# Editing an antibody against a DUF1330 protein

The target is a DUF1330 domain-containing protein from Hyphomicrobiales.

Target sequence: MHLVQILLPRADNTGRPFGREDFDRVKEDLASRFDGVTAYLQAPAEGQWQDGEQSSTDEIVIFEVMVDDVDLPDWRKRRAELERRFRQDTVIARYMPMALL

Starting antibody Fv, numbered sequentially along each chain: VH: QVQLVQSGAEVKKPGSSVKVSCKASGGIFRNFNFGWVRQAPGQGLEWMGVITPFYGSADYPQRFQGRVTITADESTATAYMELRSLRSDDTAVYYCARWALPSPKRKKKIYWGQGTLVTVSS VL: DIQMTQSPSSLSASVGDRVTITCRASDMIDMYLNWYQHKPGEAPKLLIYSASTLATGVPSRFSGSGSGTDFTLTINNLQPEDFATYYCQQYVDDDRSFGGGTKVEIK

Here is the predicted structure of the unmutated complex.
């Protein structure tokens, strides 16, 4: 069993935040293909010495999916779609082994 | 009931194109992947590509890049595979396949069409 | 790109035998390998995915093992319906390459 994580920026390349609708759509898309999706906000604990607005632009949204199998070409296709949708050169998608208790 | 019904056998001349259809029933069409596999007489299986209708995107093995186009029409629940610039070694049975990605609650299962024989002869 | 080499290309066995088929990848594919059964005149059938996970409806006499580059399909207690050609397939890249196949003939 694997945990797959997708890391998306909170704001576009010009610093404008993406709307809740953009992340809700990602969650809905994943939920239609998989049994469960978790999304949470991750912000750096350090590097906020500049100001509070800077700390908001460092935030990322992490989507997690538990899967029995990782179809790598399918996930690369999904990552590429997210790169286009979020106007990113690269979206981080990573996977790791896991087990349920 | 899940069924994949492919279009009928075809006889083609070298240099022409063929477009095989695969009509799917059962489930929500856009939630599945649709792949294509062929087998030439006396040969092994060859992967030809897959479409993900959810994203409207397809990917292909390098050897078929530029010669194969795989498409889907959600309104008719039909996937298509078009092979261009046909050669005699494209004579094969072409199968469509459908699957959902497995999860903690469901194991992988692939559903197949009945196969479509394409014969390329001069 | 990633080439899949199966061994043997064919074998003969009796009902009740244990059969072992190997598959080697030319590059690291971890566990991302399918095994298929293919009989003449029929569509292929998925047996094993993720190197060792049985697909829906596959008898437990089939098992898969291995990771990285070396993989094995084992058929225990071979049955008459197991006469077929078996293929491995990697799904690490877009080529999703099949092996050359192993024909299992029943004596």
């Amino acid at each position: 069993m694997h945990l797959v994580q997708i890391l998306l920026p909170r704001a576009d390349n010009t610093g404008r935040p993406f709307g809740r609708e953009d992340f809700d759509r990602v969650k809905e898309d994943l939920a239609s293909r998989f049994d469960g999706v978790t999304a949470y906000l991750q912000a750096p604990a350090e590097g906020q010495w500049q100001d509070g607005e800077q700390s908001s632009t460092d935030e990322i949204v992490i989507f997690e999916v538990m899967v029995d199998d990782v179809d790598l070409p399918d996930w690369r296709k999904r990552r590429a779609e997210l790169e286009r949708r979020f106007r990113q050169d690269t979206v981080i998608a990573r996977y790791m082994p896991m087990a349920l208790l | 009931q899940v069924q994949l019904v492919q279009s009928g056998a075809e006889v083609k001349k070298p240099g022409s194109s063929v477009k095989v259809s695969c009509k799917a029933s059962g489930g929500i069409f856009r939630n599945f992947n649709f792949g294509w596999v062929r087998q030439a007489p006396g040969q092994g299986l060859e992967w030809m590509g897959v479409i993900t209708p959810f994203y409207g995107s397809a990917d292909y093995p390098q050897r078929f890049q530029g010669r194969v186009t795989i498409t889907a029409d959600e309104s008719t629940a039909t996937a298509y595979m078009e092979l261009r610039s046909l050669r005699s070694d494209d004579t094969a049975v072409y199968y469509c396949a459908r699957w959902a990605l497995p999860s903690p609650k469901r194991k992988k299962k692939i559903y197949w069409g009945q196969g479509t024989l394409v014969t390329v002869s001069s | 790109d990633i080439q899949m080499t199966q061994s043997p290309s064919s074998l003969s066995a009796s009902v009740g035998d244990r059969v072992t088929i190997t598959c080697r990848a030319s590059d690291m594919i971890d566990m991302y390998l399918n095994w298929y059964q293919h009989k003449p005149g029929e569509a292929p059938k998925l047996l094993i995915y993720s190197a060792s996970t049985l697909a829906t409806g596959v008898p437990s006499r089939f098992s898969g093992s291995g990771s990285g580059t070396d993989f094995t399909l084992t058929i225990n207690n071979l049955q008459p319906e197991d006469f077929a050609t078996y293929y491995c397939q990697q799904y690490v890249d877009d080529d999703r390459s099949f092996g050359g196949g192993t024909k299992v003939e029943i004596k």

All structures and outcomes here are model predictions, plausible but unchecked by experiment.

## Design 1

Heavy-chain tyrosine 55 changes to phenylalanine. This CDR-H2 tyrosine rests against the target's Arg78 and Glu81 and hydrogen-bonds to Arg78.

When this edit is introduced, predicted binding declines. The model cannot place the variant reliably, so the missing hydroxyl is only a possible cause. The starting antibody remains the parent, the best design so far.

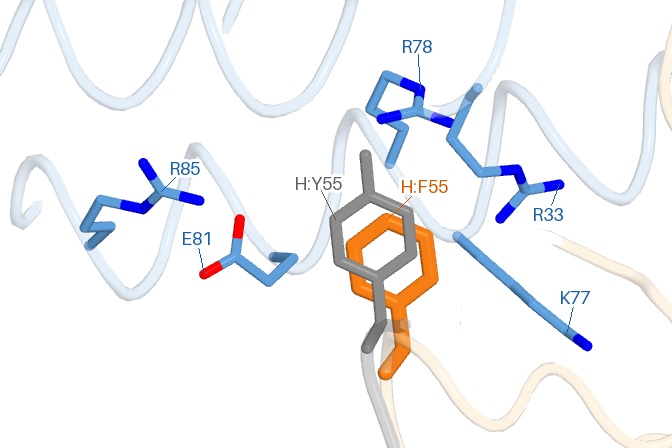
Heavy-chain tyrosine 55 to phenylalanine near target Arg78 and Glu81, with the old side chain gray, the new one orange and target residues blue. Throughout, dashed lines are the polar contacts of just the one model drawn; the text goes by what most predictions agree on, which may be fewer bonds.

## Design 2

Heavy-chain proline 102 becomes serine and lysine 105 asparagine, while light-chain serine 50 becomes asparagine and arginine 96 histidine. On the target, Pro102 lies against Asp68 and Asp69, Ser50 grazes that pair, and Lys105 grazes Asp35. Arg96 salt-bridges to target Asp71 and touches Pro73.

Incorporating these edits is predicted to reduce affinity sharply. No dependable pose emerges. Removing two positive charges near aspartates may hurt, but no single edit can be blamed. The parent stays.

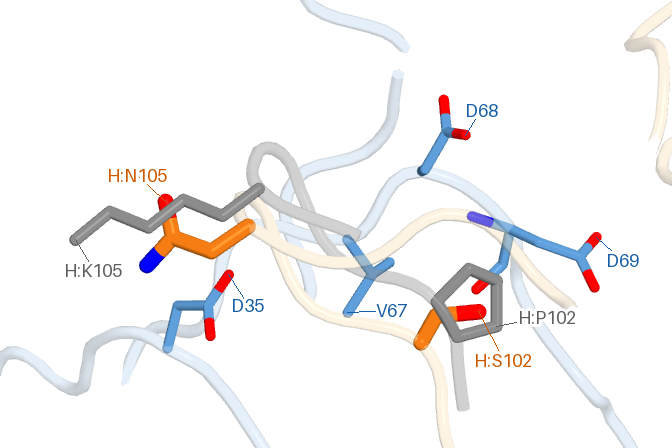
Heavy-chain proline 102 to serine and lysine 105 to asparagine, overlaid on the parent's pose near target Asp35, Asp68 and Asp69.

## Design 3

Heavy-chain proline 104, which sits in CDR-H3 against target Met1 and Met66, becomes tyrosine.

Binding-wise, the variant is predicted to be improved. Tyrosine keeps both contacts, reaches target Asp35 and Leu100, and forms a backbone-to-backbone hydrogen bond with Met66. Unlike proline, it has a backbone NH to donate, which together with the larger ring probably explains the gain. This becomes the parent.

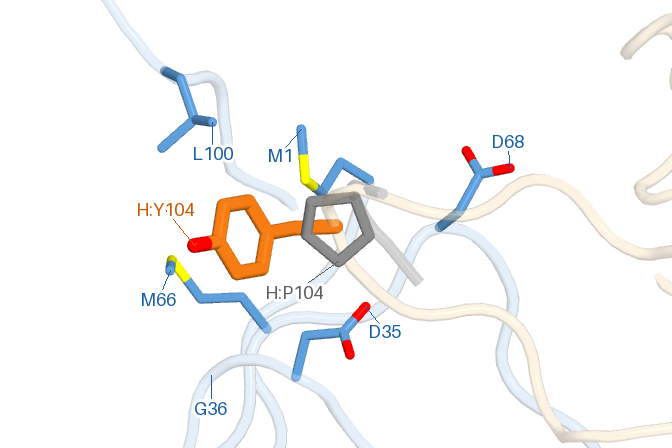
Heavy-chain proline 104 to tyrosine near target Met1, Asp35, Met66 and Leu100.

## Design 4

Light-chain tyrosine 32 becomes phenylalanine. In CDR-L1, it nestles against target Val70, Leu72 and Tyr95, hydrogen-bonding to the last.

With this edit in the parent, modelled binding improves. The ring keeps all three neighbors without the hydrogen bond, and heavy-chain Trp99 gains a bond to target Asp71. This largely hydrophobic patch seems to prefer a nonpolar ring. The edit carries forward.

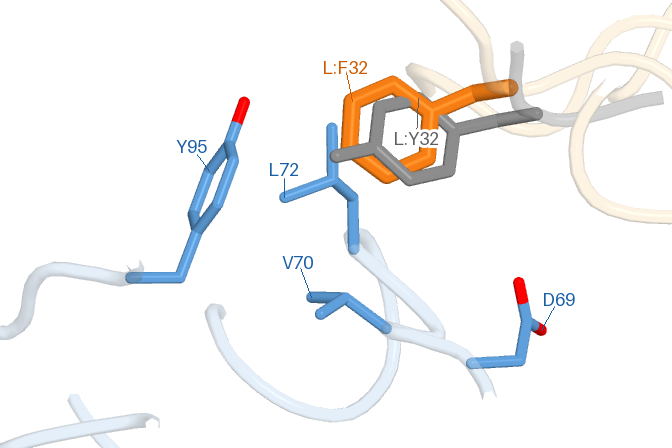
Light-chain tyrosine 32 to phenylalanine beside target Val70, Leu72 and Tyr95.

## Design 5

Heavy-chain tyrosine 55 becomes glycine. Its ring now covers target Lys77, Arg78 and Glu81, with the hydrogen bond to Arg78 intact.

Incorporating glycine is expected to cut affinity greatly. It only brushes target Arg33, and heavy-chain Asn31 and Asn33 lose hydrogen bonds to target Ser32 and Arg33. The ring likely both covers the target helix and steadies neighboring contacts. The parent keeps tyrosine.

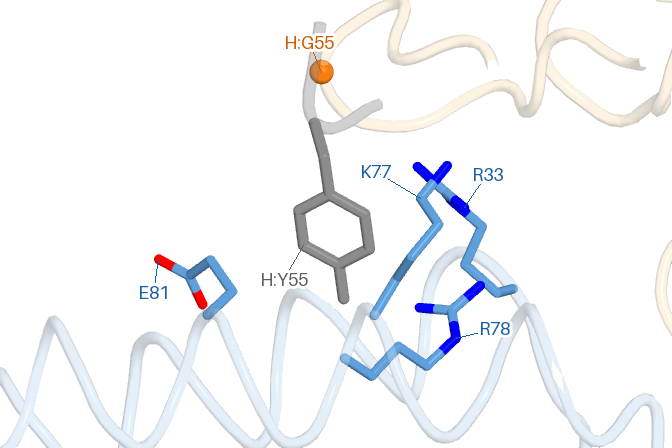
Heavy-chain tyrosine 55 to glycine near target Arg33, Lys77, Arg78 and Glu81.

## Design 6

Light-chain aspartate 93, a CDR-L3 residue that only skims target Pro73 and Arg76, becomes serine.

In predicted binding, the variant is essentially unchanged. Serine is just as peripheral, while light-chain Asp94 picks up a salt bridge to target Arg76. Position 93 appears to contribute little, and the edit is set aside.

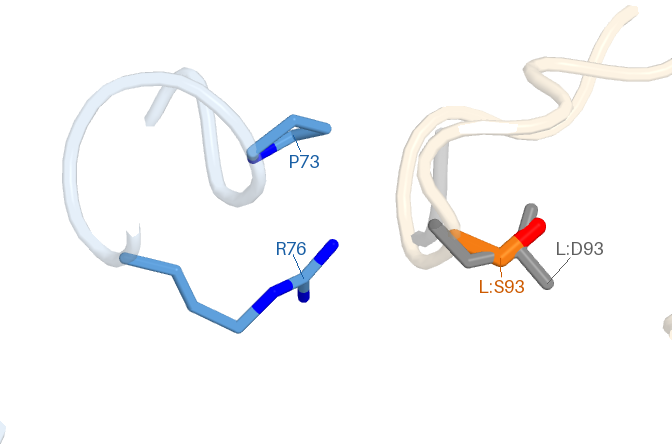
Light-chain aspartate 93 to serine near target Pro73 and Arg76.

## Design 7

Light-chain valine 92 becomes tyrosine, and aspartate 93 again becomes serine. Val92 touches target Leu72 and hydrogen-bonds through its backbone to Arg76, which Asp93 skims.

When the pair enters the parent, predicted binding improves. Tyr92 keeps valine's contacts, Ser93 stays peripheral, and light-chain Asp30 gains a hydrogen bond to target Tyr95. Since serine alone was neutral, tyrosine is the likely contributor, perhaps by covering Leu72 more fully. Both edits carry forward.

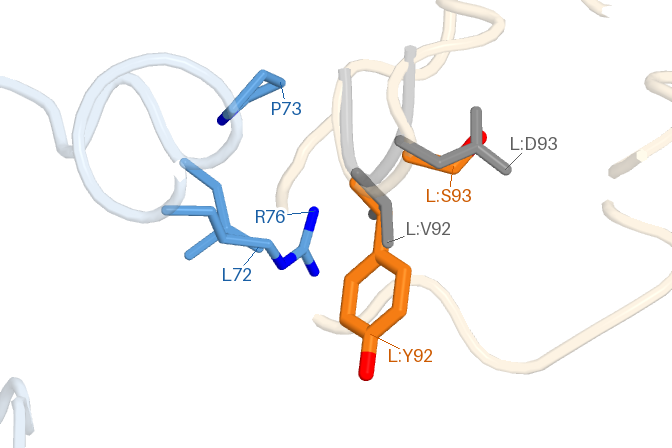
Light-chain valine 92 to tyrosine and aspartate 93 to serine near target Leu72, Pro73 and Arg76.

## Design 8

Heavy-chain leucine 101 becomes arginine, and light-chain serine 93 becomes glutamine. Leu101 sits among target Arg33, Phe34, Asp71 and Asp74, while Ser93 lies at the rim.

Incorporating both is predicted to reduce affinity. Arginine hydrogen-bonds to the target backbone at Ala31 and Phe34 but leaves both aspartates, and heavy-chain Trp99 loses its bond to Asp71. Glutamine stays peripheral. A long, charged side chain may fit poorly at 101, though that edit is not isolated. Neither is kept.

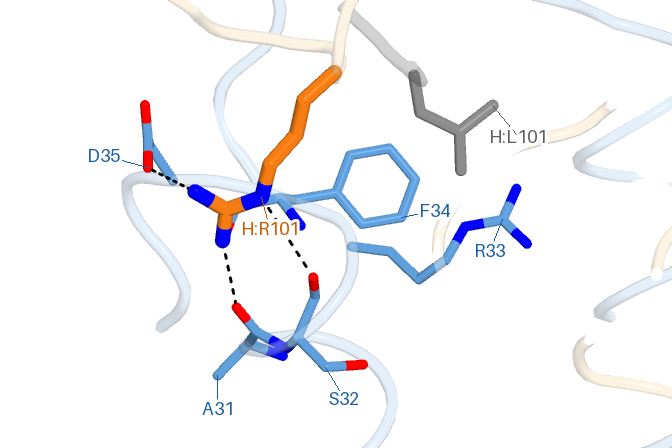
Heavy-chain leucine 101 to arginine near target Ala31, Arg33 and Phe34, with the parent overlaid on the new pose.

## Design 9

Heavy-chain tyrosine 55 to phenylalanine returns on the current parent, where tyrosine still covers target Lys77, Arg78 and Glu81 and bonds to Arg78.

Binding-wise, this variant is modelled as about the same. Phenylalanine loses the hydrogen bond but keeps all three neighbors, suggesting that the ring matters most. The contrast with Design 1 may reflect firmer contacts elsewhere. The parent stays.

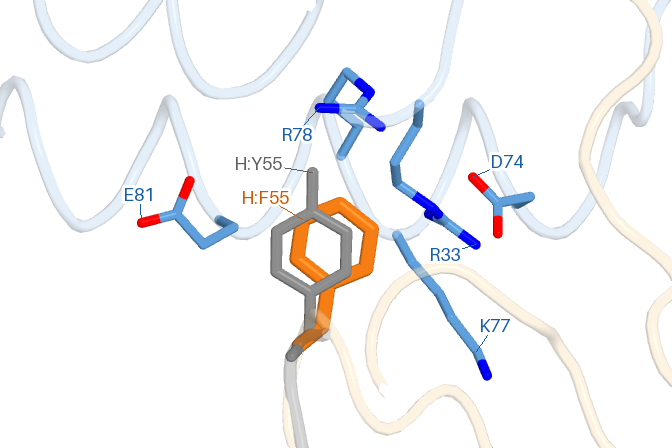
Heavy-chain tyrosine 55 to phenylalanine beside target Lys77, Arg78 and Glu81.

## Design 10

Heavy-chain lysine 105, which now leans on target Asp35, becomes arginine.

When arginine is introduced, predicted binding holds steady. It makes only glancing contact with Asp35 but preserves the positive charge, which may be all that matters here. The edit is not adopted.

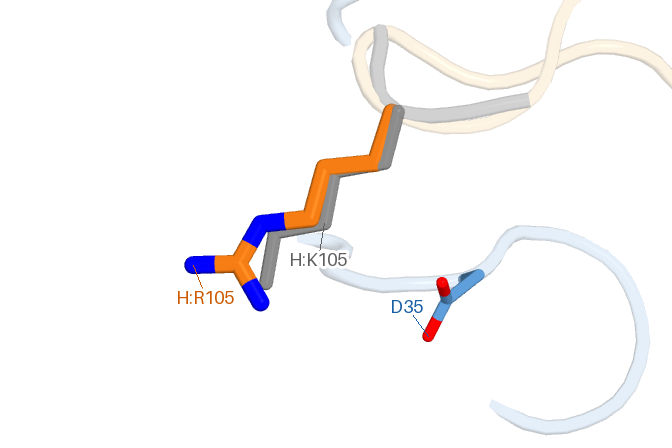
Heavy-chain lysine 105 to arginine near target Asp35.

## Design 11

Light-chain tyrosine 49 becomes asparagine. This framework residue lies against target Asp68 and Asp69 and hydrogen-bonds to Asp68.

Incorporating asparagine is expected to reduce affinity. It bonds to Asp69 but gives up the packing, and heavy-chain Lys108 loses its backbone bond to Asp68. A short polar group apparently cannot replace the ring. The parent stays.

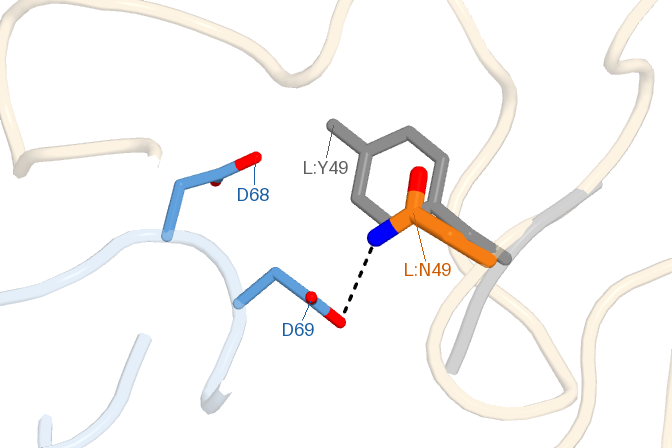
Light-chain tyrosine 49 to asparagine near target Asp68 and Asp69.

## Design 12

Heavy-chain tyrosine 104 reverts to proline. The tyrosine touches target Met1 and Met66 and pairs with the Met66 backbone.

Binding-wise, the variant is predicted to be impaired. Proline still touches both methionines, but the backbone bond disappears, as does one between heavy-chain Ser103 and target Asp68. This supports the idea that backbone pairing anchors CDR-H3. Tyrosine stays.

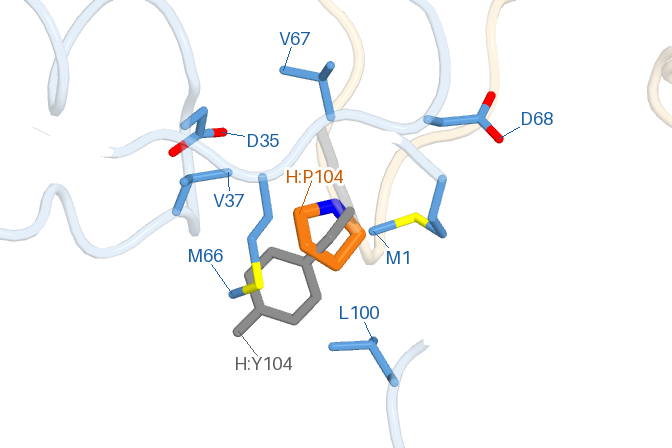
Heavy-chain tyrosine 104 to proline near target Met1, Met66 and Asp68.

## Design 13

Light-chain tyrosine 49, with its contacts to target Asp68 and Asp69, becomes valine.

When valine is introduced, computed binding declines. It reaches only Asp69. Heavy-chain Lys108 loses its bonds to both aspartates, and light-chain Ser50 loses its bond to Asp69. Taken with Design 11, this suggests that the site needs tyrosine's reach as well as its polar tip. The parent stays.

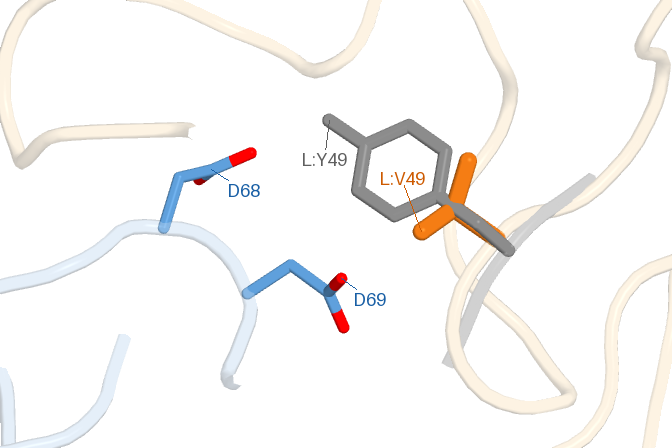
Light-chain tyrosine 49 to valine near target Asp68 and Asp69.

## Design 14

Heavy-chain asparagine 33 becomes serine, leucine 101 valine and serine 103 leucine, while light-chain serine 93 becomes alanine. On the target, Asn33 hydrogen-bonds to Arg33 and Asp74, and Leu101 touches those two plus Phe34 and Asp71. Ser103 bonds to target Asp35 and the Asp68 backbone, and Ser93 is peripheral.

Incorporating all four is predicted to reduce affinity steeply. Ser33 scarcely reaches its former partners, Val101 touches only target Phe34 and Val67, and Leu103 meets Phe34 and Asp35 without hydrogen bonds. Ala93 remains peripheral. The lost polar bonds and altered packing probably add up, although their shares are unknown. None is kept.

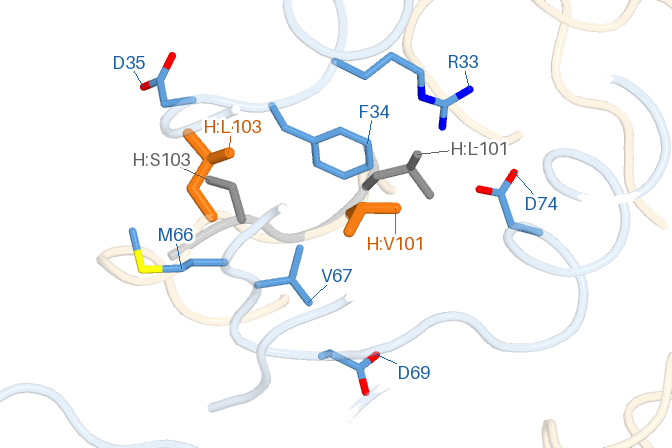
Heavy-chain leucine 101 to valine and serine 103 to leucine near target Phe34, Asp35 and Val67.

## Design 15

Heavy-chain tyrosine 55 becomes phenylalanine, serine 103 asparagine and lysine 105 arginine, while light-chain aspartate 30 becomes glutamate. On the target, Tyr55 covers Lys77, Arg78 and Glu81, Ser103 bonds to Asp35 and Asp68, Lys105 touches Asp35, and Asp30 bonds to Tyr95.

Binding-wise, the variant is predicted to be improved. Phe55 keeps the ring contacts, Glu30 keeps the Tyr95 bond, and Arg105 makes no lasting contact. Asn103 retains the Asp68 pairing and trades Asp35 for the target's Phe34 backbone. The edits at 55 and 105 were each neutral alone, so the gain may come from Asn103, Glu30 or the combination. All four are kept.

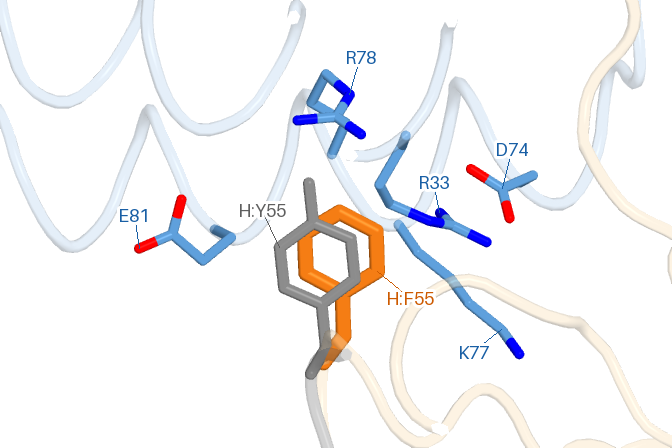
Heavy-chain tyrosine 55 to phenylalanine near target Lys77, Arg78 and Glu81.

## What this target wants

Design 15 is the best overall, with a confidently modelled interface and far better predicted binding than the start. It carries heavy-chain Phe55, Asn103, Tyr104 and Arg105, and light-chain Glu30, Phe32, Tyr92 and Ser93.

Final sequence: VH: QVQLVQSGAEVKKPGSSVKVSCKASGGIFRNFNFGWVRQAPGQGLEWMGVITPFFGSADYPQRFQGRVTITADESTATAYMELRSLRSDDTAVYYCARWALPNYRRKKKIYWGQGTLVTVSS VL: DIQMTQSPSSLSASVGDRVTITCRASDMIEMFLNWYQHKPGEAPKLLIYSASTLATGVPSRFSGSGSGTDFTLTINNLQPEDFATYYCQQYYSDDRSFGGGTKVEIK

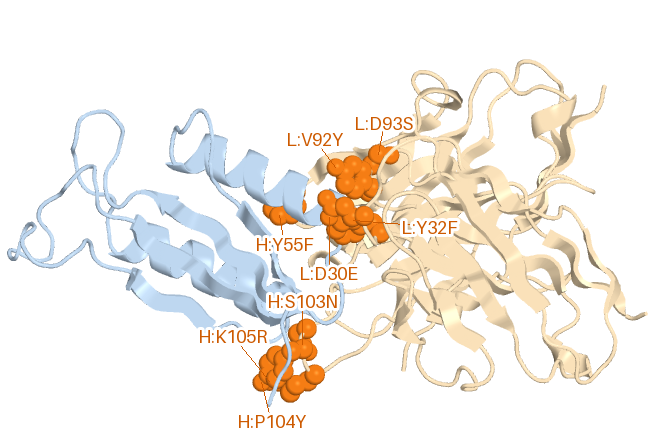
The final complex, with the target pale blue, the antibody pale orange and side chains that differ from the start as orange spheres.

On the heavy chain, the predictions favor an aromatic ring at 55 over the target's Lys77, Arg78 and Glu81, and tyrosine at 104 pairing with the Met66 backbone. Leucine at 101 and hydrogen-bonding side chains at 33 and 103 also appear useful, though the evidence comes from combined edits.

On the light chain, they favor phenylalanine at 32 against the target's Val70, Leu72 and Tyr95, tyrosine at 92 beside Leu72, and tyrosine at 49 across Asp68 and Asp69.

The modelled interface also matches charges: heavy-chain Arg106 and Lys108 and light-chain Arg96 meet target Asp35, Asp69 and Asp71, respectively, while heavy-chain Asp59 meets target Lys77. Heavy-chain 105 and light-chain 93 tolerate modest changes. The predictions argue against glycine at heavy-chain 55, proline at heavy-chain 104, small side chains at light-chain 49 and, more tentatively, removing positive charge near the target's aspartates.